# A nanobody on the helix and strand of an ArsR family regulator

The surface this nanobody covers runs across one face of a helix, onto a neighboring strand, and out toward the target's N-terminus. It mixes hydrophobic side chains with polar and charged ones. The target is an ArsR family transcriptional regulator from Candidatus Bathyarchaeota, possibly just one domain of it.

Target sequence: MSKVWKPTPLQHRIIEILNASNGSCEEPNLLRILKKEGRDISVNDLNKVLLQLEIQGYITVYTVGKGKRKIELKRKT

Starting nanobody: QVQLVESGGGLVQAGGSLRLSCTASGRTDSIEAMAWFRQAPGKEREFLATVIFSDDSTYYMDSVKGRFTISRDKGKNTVYLQMDSLKPEDTAVYYCTALTRGRRVYIYWGQGTQVTVSS

Computed backbone of the complex, before any changes:
């Protein structure tokens, strides 16, 4: 994980999961992984943290077929 | 589709306070978050703070936490950045941003407002 910015622990963990998932992850899978790690996080909580990362320019969140949401890392450069 | 206009910049002495405003116009109903960034001469643009429109929750970078406060006035489509205990290191152009979500996500930027903090 990059130390270029000082994210919250949850922001940092989400970036780590995306990196380990070849740069992208579907939202339901991301939520499942975080809950499996013992985090008490709702869909709404996750969506807010994703918005924090999106507006900072670290990720893109978009809808794919059947209304699924997918999270992709944005590359700097 | 969204226009952002910053105002409230200017010259202020170290230790002073300044309040920036950003008014959104156009298709503002799709805005999900707004944020403030700044860029000092010779440096990369840096994120400062964001407010999430669904519940008005906020998030700040550690460098400004406790000194800067982001807030919004829903009735005026306006977001503010209250800046207290200003330091010369806070001298920069301050930019307002808005994230909209429809079929695609867009991030809109204002033109910026200059803040200069003198010693």
């Amino acid at each position: 994980m990059s130390k270029v910015w000082k994210p919250t622990p949850l922001q940092h963990r989400i970036i780590e999961i995306l990196n380990a998932s070849n740069g992208s992850c579907e939202e339901p899978n991301l939520l499942r992984i975080l809950k499996k790690e013992g985090r008490d996080i709702s869909v709404n909580d996750l969506n807010k943290v994703l918005l924090q990362l999106e507006i900072q320019g670290y990720i893109t969140v978009y809808t794919v077929g059947k209304g699924k949401r997918k999270i992709e890392l944005k590359r700097k450069t | 589709q969204v226009q952002l206009v910053e105002s409230g910049g200017g010259l202020v002495q170290a230790g002073g306070s300044l309040r920036l405003s950003c008014t959104a116009s156009g298709r503002t109903d799709s805005i999900e978050a707004m944020a403030w960034f700044r860029q000092a001469p010779g440096k990369e643009r840096e994120f400062l703070a964001t407010v999430i429109f669904s519940d008005d929750s906020t998030y700040y970078m550690d460098s400004v936490k406790g000194r800067f406060t982001i807030s919004r006035d829903k009735g005026k489509n306006t977001v503010y950045l209250q800046m207290d205990s200003l330091k010369p290191e806070d001298t920069a152009v301050y930019y307002c941003t808005a994230l909209t979500r429809g079929r695609r996500v867009y991030i809109y930027w204002g033109q910026g407002t200059q803040v200069t903090v003198s010693s």

Residues are numbered sequentially along each chain, with no antibody scheme. At the start, the nanobody's Ala35, Thr50, Leu99 and Ile107 gather around Ile55 on the target helix, while its Glu32 and Ile52 lie against target Leu51. Binder Asp55 pairs with target Lys48, and binder Arg101 with target Glu54.

All structures and binding effects here are computed, and would take experiments to confirm. Mutations are always in the nanobody, and each variant is compared with the parent, the best design up to that point.

## CDR3 and CDR2 against the helix

Val105Ala + Ile107Arg ranks higher than the starting design. Like the isoleucine, Arg107 rests against target Ile55, but it also hydrogen bonds to that residue's backbone. Arginine suits the end of a helix, where carbonyls lack partners, which may offset the nearby positive charge of target Lys74. Ala105, like the valine, only grazes the target. Both mutations carry forward.

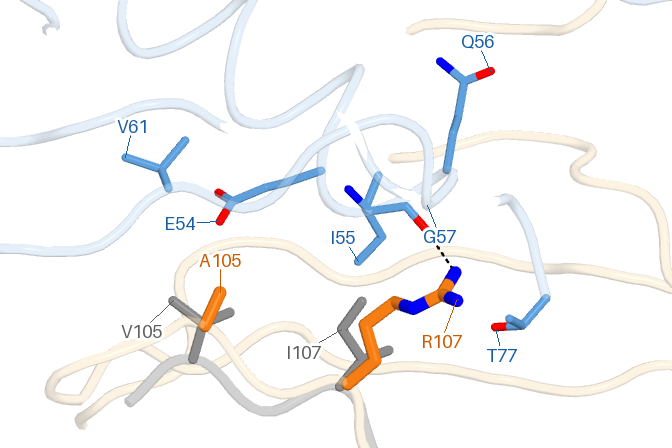
Val105Ala + Ile107Arg near target Glu54, Ile55 and Val61, with old side chains in gray, new ones in orange and target residues in blue. Dashes in these pictures mark polar contacts in a single prediction; a bond that most other predictions lack is treated as absent in the text.

Ile52Tyr + Leu99Val is predicted to be advantageous. In the parent, binder Ile52 packs only on target Leu51, whereas the tyrosine spans Leu51 and Lys48 and hydrogen bonds to target Gln52. A broad ring plausibly fits this stretch of long side chains. The smaller Val99 keeps leucine's contacts with target Glu54 and Ile55. This variant becomes the parent.

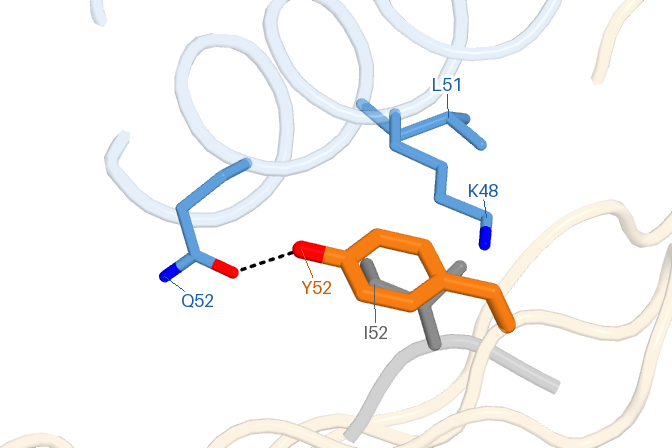
Ile52Tyr beside target Lys48, Leu51 and Gln52.

Thr97Asp + Arg107Gly ranks far lower. Glycine gives up arginine's packing and hydrogen bond at target Ile55, and Asp97 loses threonine's faint contact with the same residue. Either stripping away that cover or placing a charge near a hydrophobic patch could be responsible.

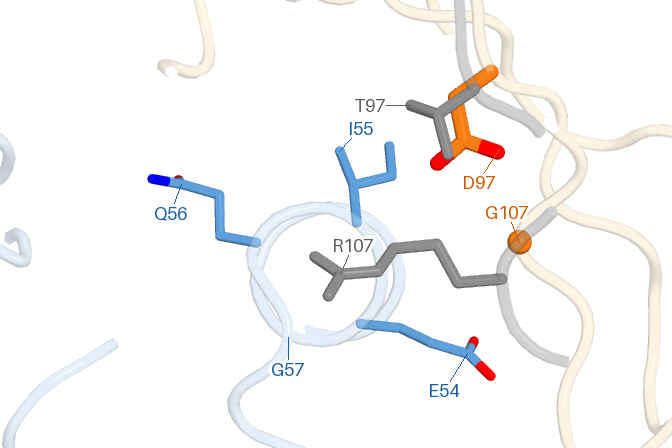
Thr97Asp + Arg107Gly near target Glu54, Ile55, Gln56 and Gly57.

Glu32Leu + Thr97Ser is inferior by the score. Leucine looks like a natural partner for target Leu51, but glutamate already packs there. Ser97 falls out of touch with target Ile55, and binder Arg101 loses its contacts with target Asn47 and Leu51, so the added hydrophobicity brings no evident return.

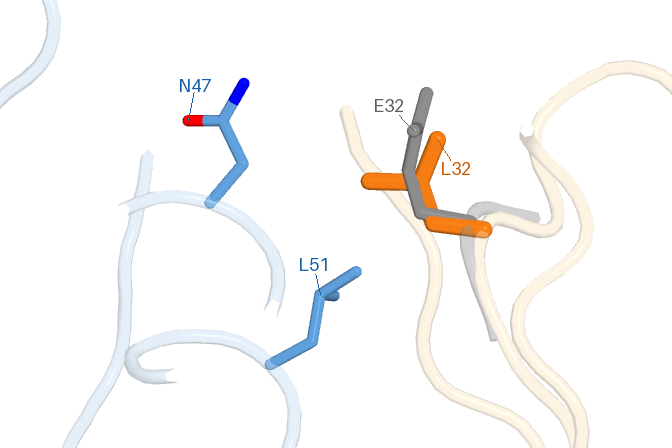
Glu32Leu beside target Asn47 and Leu51.

## CDR3 along the strand

Arg101Phe + Gly102Tyr is superior by the score. Arg101 has a salt bridge to target Glu54 and a hydrogen bond to Asn47, but sits close to the like charge of target Arg69. Phenylalanine gives up those bonds and packs on target Val61 and Arg69, plausibly turning a repulsion into a useful contact.

Tyr102 has no lasting contact, and the backbone pairing with target Thr63 passes from binder position 102 to Arg103. The gain could come from either mutation, and both join the parent.

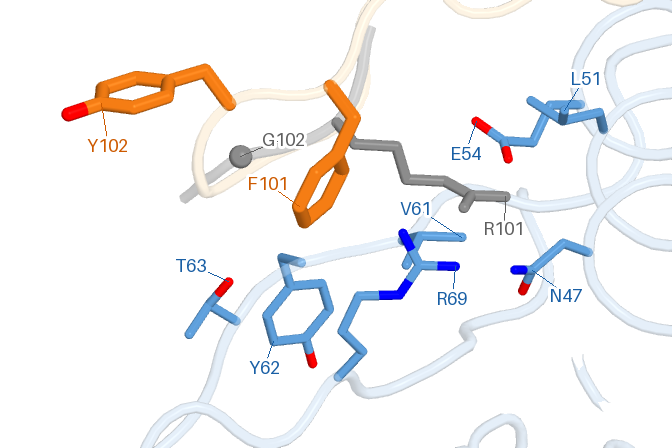
Arg101Phe + Gly102Tyr among target Glu54, Val61, Thr63 and Arg69.

Val99Leu + Ala105Val, which restores two starting residues, is predicted to be very damaging. Leu99 adds target Leu51 to its contacts. Val105 keeps the backbone hydrogen bond to target Val61 but packs on Glu54 instead of Val61. The contacts do not explain so large a drop, though the extra bulk may fit poorly between helix and strand.

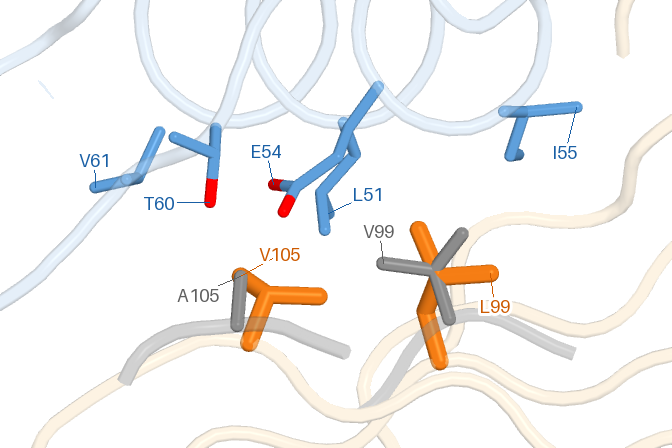
Val99Leu + Ala105Val near target Leu51, Glu54, Ile55 and Val61.

## The helix face and its margins

Tyr52Ile + Arg103Tyr ranks much lower. Isoleucine keeps target Leu51 but loses Lys48 and Gln52, and binder Thr50 also loses its hold on target Gln52 and Ile55. Tyr103 retains the backbone bonds to target Thr63 and adds packing, so suspicion falls mainly on position 52.

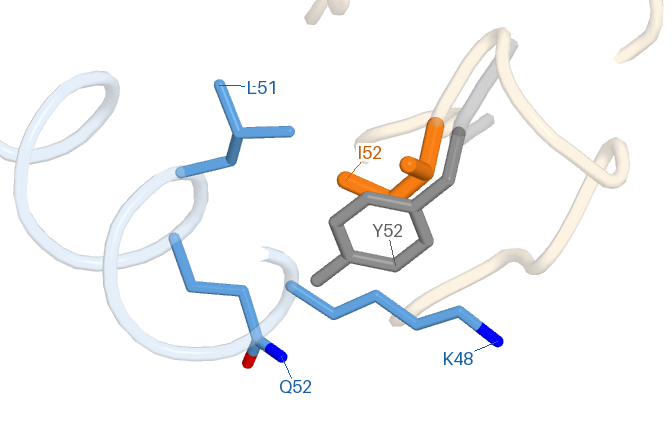
Tyr52Ile beside target Lys48, Leu51 and Gln52.

Thr97Trp + Arg104Val ranks lower. Tryptophan reaches target Leu51 and Ile55, where threonine makes only a glancing contact, but binder Glu32 and Ala35 lose their packing on those same residues. Val104 also gives up arginine's contact with target Tyr62. The large ring seems to displace existing contacts as it makes its own.

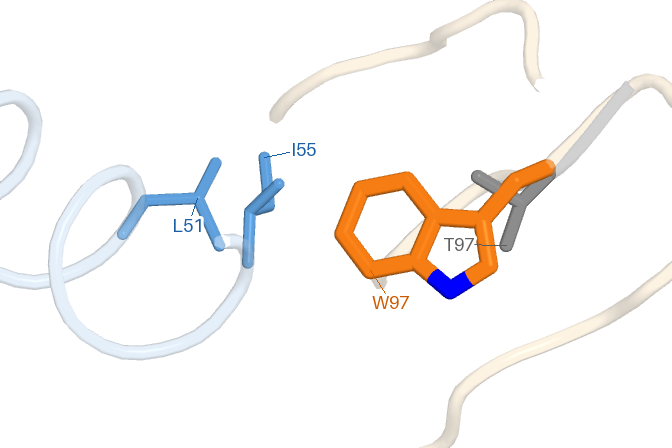
Thr97Trp near target Leu51 and Ile55, with the parent laid onto the variant's pose.

Tyr52Leu + Arg103Thr is far inferior by the score. The complex cannot be modelled with confidence, so the new contacts are unknown. Leucine may fail to replace the ring across target Lys48 and Leu51, or the branched threonine may disturb the backbone pairing with target Thr63.

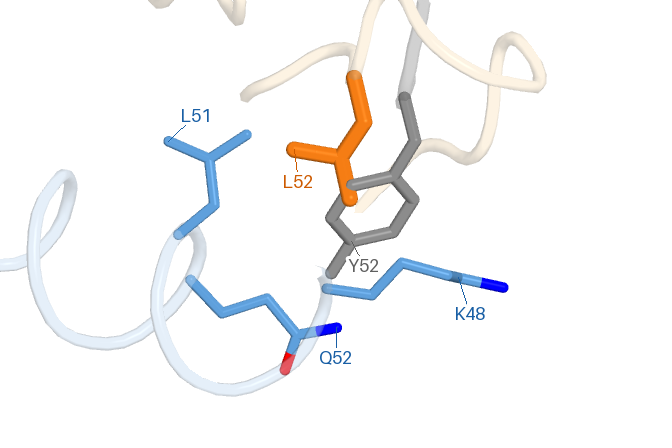
Tyr52Leu with target Lys48, Leu51 and Gln52.

Ala35Trp + Ser57Thr is predicted to be severely damaging, and no reliable placement emerges. In the parent, Ala35 sits directly against target Ile55 and Ser57 hydrogen bonds to target Lys48. Threonine keeps a hydroxyl, so the likelier trouble is tryptophan crowding a space that a methyl group fills.

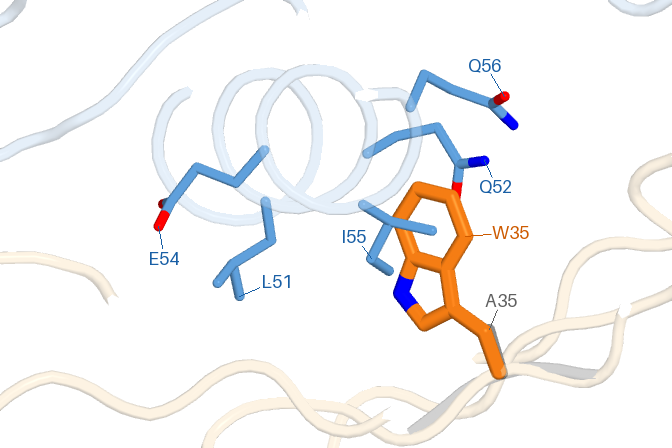
Ala35Trp near target Leu51, Gln52 and Ile55, with the variant laid onto the parent's pose.

Ala35Val + Asp55Leu also ranks far lower, with the binding geometry left uncertain. Even valine may be too large against target Ile55. However, leucine cannot make the salt bridge from binder Asp55 to target Lys48, and the two effects cannot be separated.

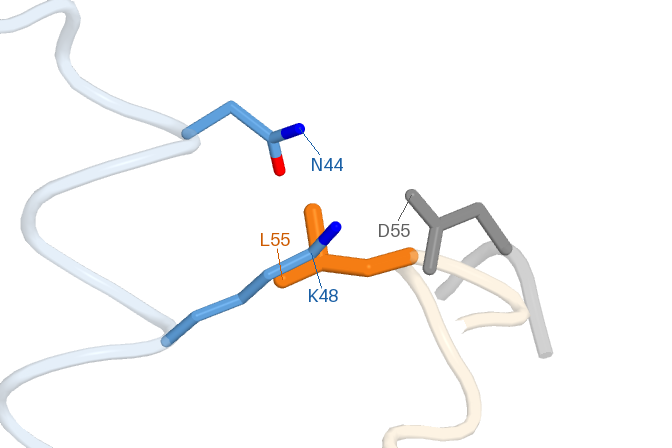
Asp55Leu near target Asn44 and Lys48, with the variant laid onto the parent's pose.

## The N-terminal loop and the end of the helix

Tyr59His + Arg107Ser is inferior by the score. Histidine keeps tyrosine's hydrogen bond to target Trp5 and its contact with Gln52, but no longer packs on Trp5. Serine loses arginine's hold on target Ile55, and the backbone bonds from binder Arg103 to target Thr63 disappear as well.

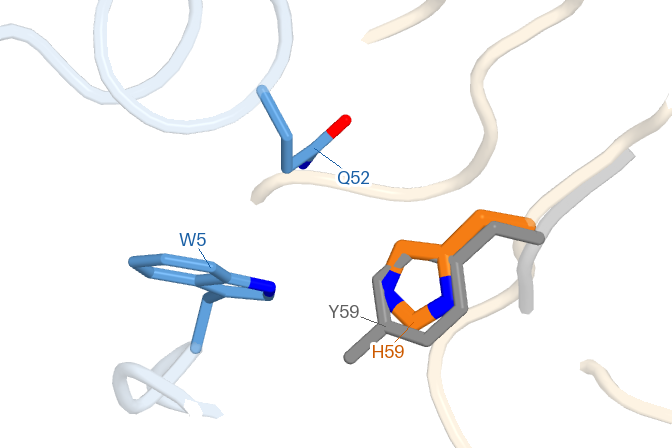
Tyr59His beside target Trp5 and Gln52.

Tyr59Phe + Arg107Pro is predicted to be strongly damaging. Phenylalanine still packs on target Trp5, but loses the hydrogen bond and the Gln52 contact. Proline merely brushes target Glu54 and has no donor for the Ile55 backbone. Its rigid ring may also distort CDR3, which loses some of its contact with the target strand.

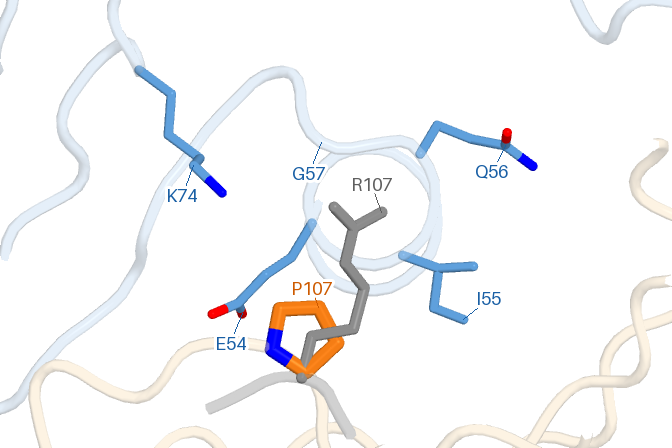
Arg107Pro near target Glu54, Ile55 and Lys74.

## Across the helix and strand

Tyr52Asp + Ser54Tyr ranks much lower and yields no trustworthy model of the complex. Aspartate might seem to suit target Lys48, but it offers little surface for Leu51. A tyrosine at binder position 54, where serine only skims target Asn44 and Lys48, evidently does not compensate.

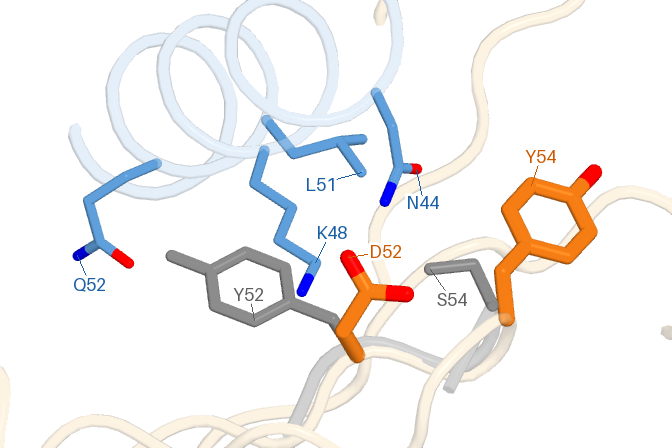
Tyr52Asp + Ser54Tyr near target Asn44, Lys48, Leu51 and Gln52, with the variant laid onto the parent's pose.

Tyr52Ser + Phe101Thr is far inferior by the score, again without a dependable pose. Small polar side chains replace both the ring on target Lys48 and Leu51 and the ring on target Val61 and Arg69, probably removing too much packing surface.

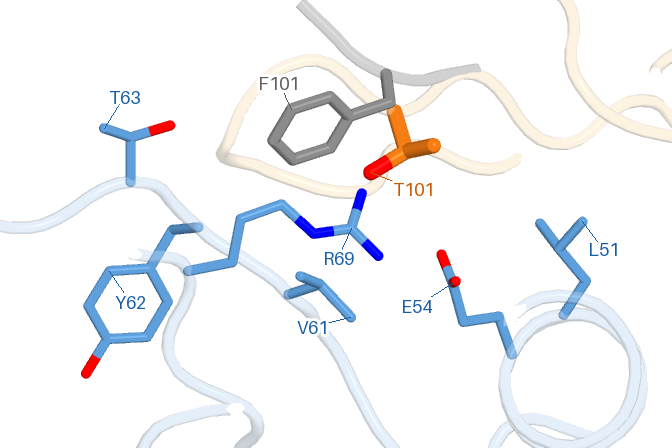
Phe101Thr near target Val61 and Arg69, with the variant laid onto the parent's pose.

Phe101Arg + Ala105Val is predicted to be highly damaging. Arginine regains its bonds to target Glu54 and Asn47, but trades packing on Val61 and Arg69 for a like charge beside Arg69. Val105 keeps alanine's contacts and adds target Glu54. Both variants that restore this valine fall sharply, although neither tests it alone.

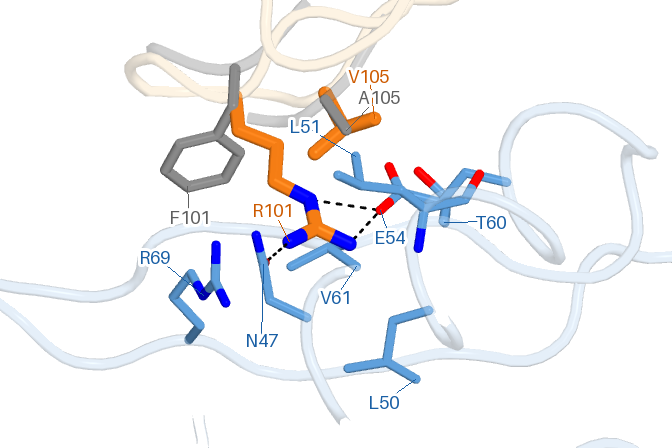
Phe101Arg + Ala105Val among target Asn47, Glu54, Val61 and Arg69.

Tyr52Phe + Arg103Tyr is predicted to be tolerated, ranking about level with the parent, which stays in place. Phenylalanine covers target Lys48 and Leu51 without the hydrogen bond to Gln52, while Tyr103 preserves the backbone bonds to target Thr63.

This variant differs from Tyr52Ile + Arg103Tyr only at position 52, so that earlier drop traces to having isoleucine in place of a ring. The ring appears to matter more than its hydroxyl.

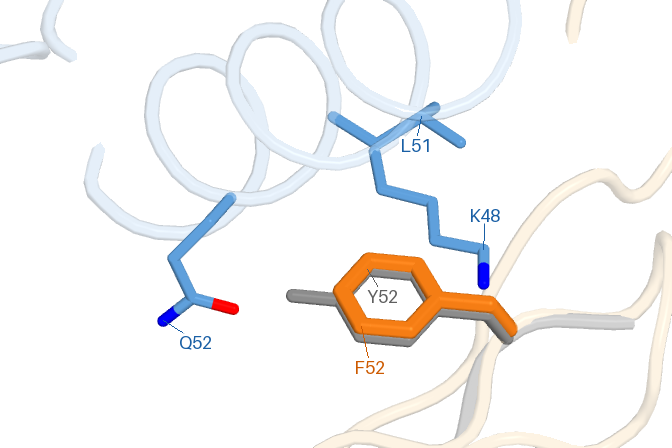
Tyr52Phe beside target Lys48, Leu51 and Gln52.

Ala35Gly + Arg107Glu ranks far lower. Both positions lose contact with target Ile55, and the nanobody shifts, pulling its Phe37 off that residue too. Glutamate might be expected to suit target Lys74, but it finds no steady partner and cannot donate arginine's hydrogen bond.

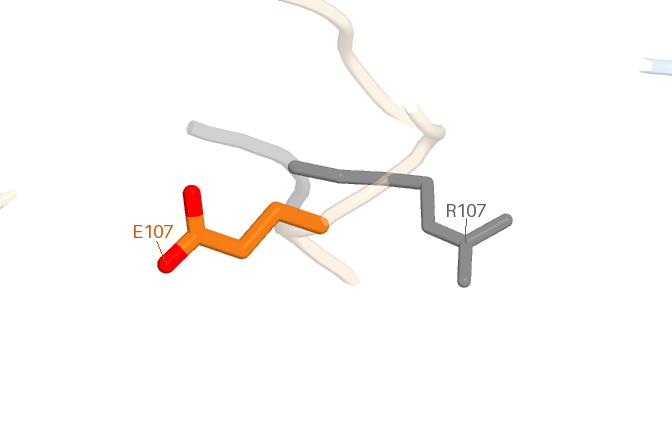
Arg107Glu, with the parent laid onto the variant's pose.

Thr50Leu + Arg103Tyr is much inferior by the score. Leucine still packs on target Ile55 but loses threonine's hydrogen bond to Gln52. The nanobody moves, and Tyr103 no longer contacts target Thr63. Since Tyr103 is tolerated alongside Phe52, the bulkier, nonpolar Leu50 is the likelier cause.

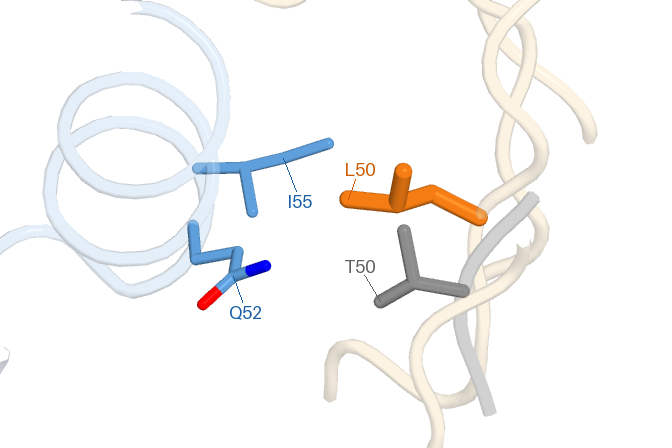
Thr50Leu beside target Gln52 and Ile55.

## What this target wants

The best design carries Ile52Tyr + Leu99Val + Arg101Phe + Gly102Tyr + Val105Ala + Ile107Arg. It ranks far higher than the starting nanobody, and its interface is predicted with confidence.

Final nanobody: QVQLVESGGGLVQAGGSLRLSCTASGRTDSIEAMAWFRQAPGKEREFLATVYFSDDSTYYMDSVKGRFTISRDKGKNTVYLQMDSLKPEDTAVYYCTAVTFYRRAYRYWGQGTQVTVSS

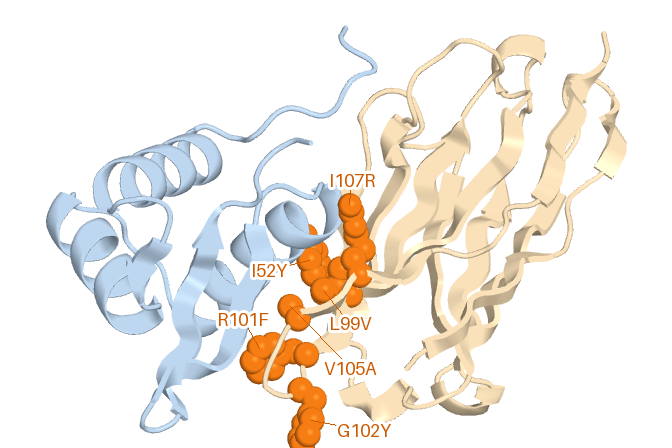
The whole final complex, with the target in pale blue, the nanobody in pale orange and side chains that differ from the start as orange spheres.

The predictions favor a close fit around target Ile55, made by the binder's compact Ala35, Thr50 and Val99 together with framework Phe37 and Phe47. At the helix end they favor Arg107, which both packs on Ile55 and bonds to its backbone. Every variant replacing that arginine ranks lower, though each carries a second mutation.

The best-supported preference is for an aromatic ring, tyrosine or phenylalanine, at binder position 52, across target Lys48 and Leu51. Around it, the predictions favor keeping Asp55 and Ser57 as polar partners for target Lys48, and Tyr59 against target Trp5.

On the strand, the favored arrangement puts binder Phe101 against target Val61 and Arg69, with a small residue at 105 and backbone bonds from positions 103 and 105 to target Thr63 and Val61. Position 103 can accept arginine or tyrosine.

The paired mutations leave individual causes uncertain, but the predictions argue against resizing Ala35, adding bulk at binder positions 50, 97, 99 or 105, removing the ring at 52, or placing a positive charge next to target Arg69.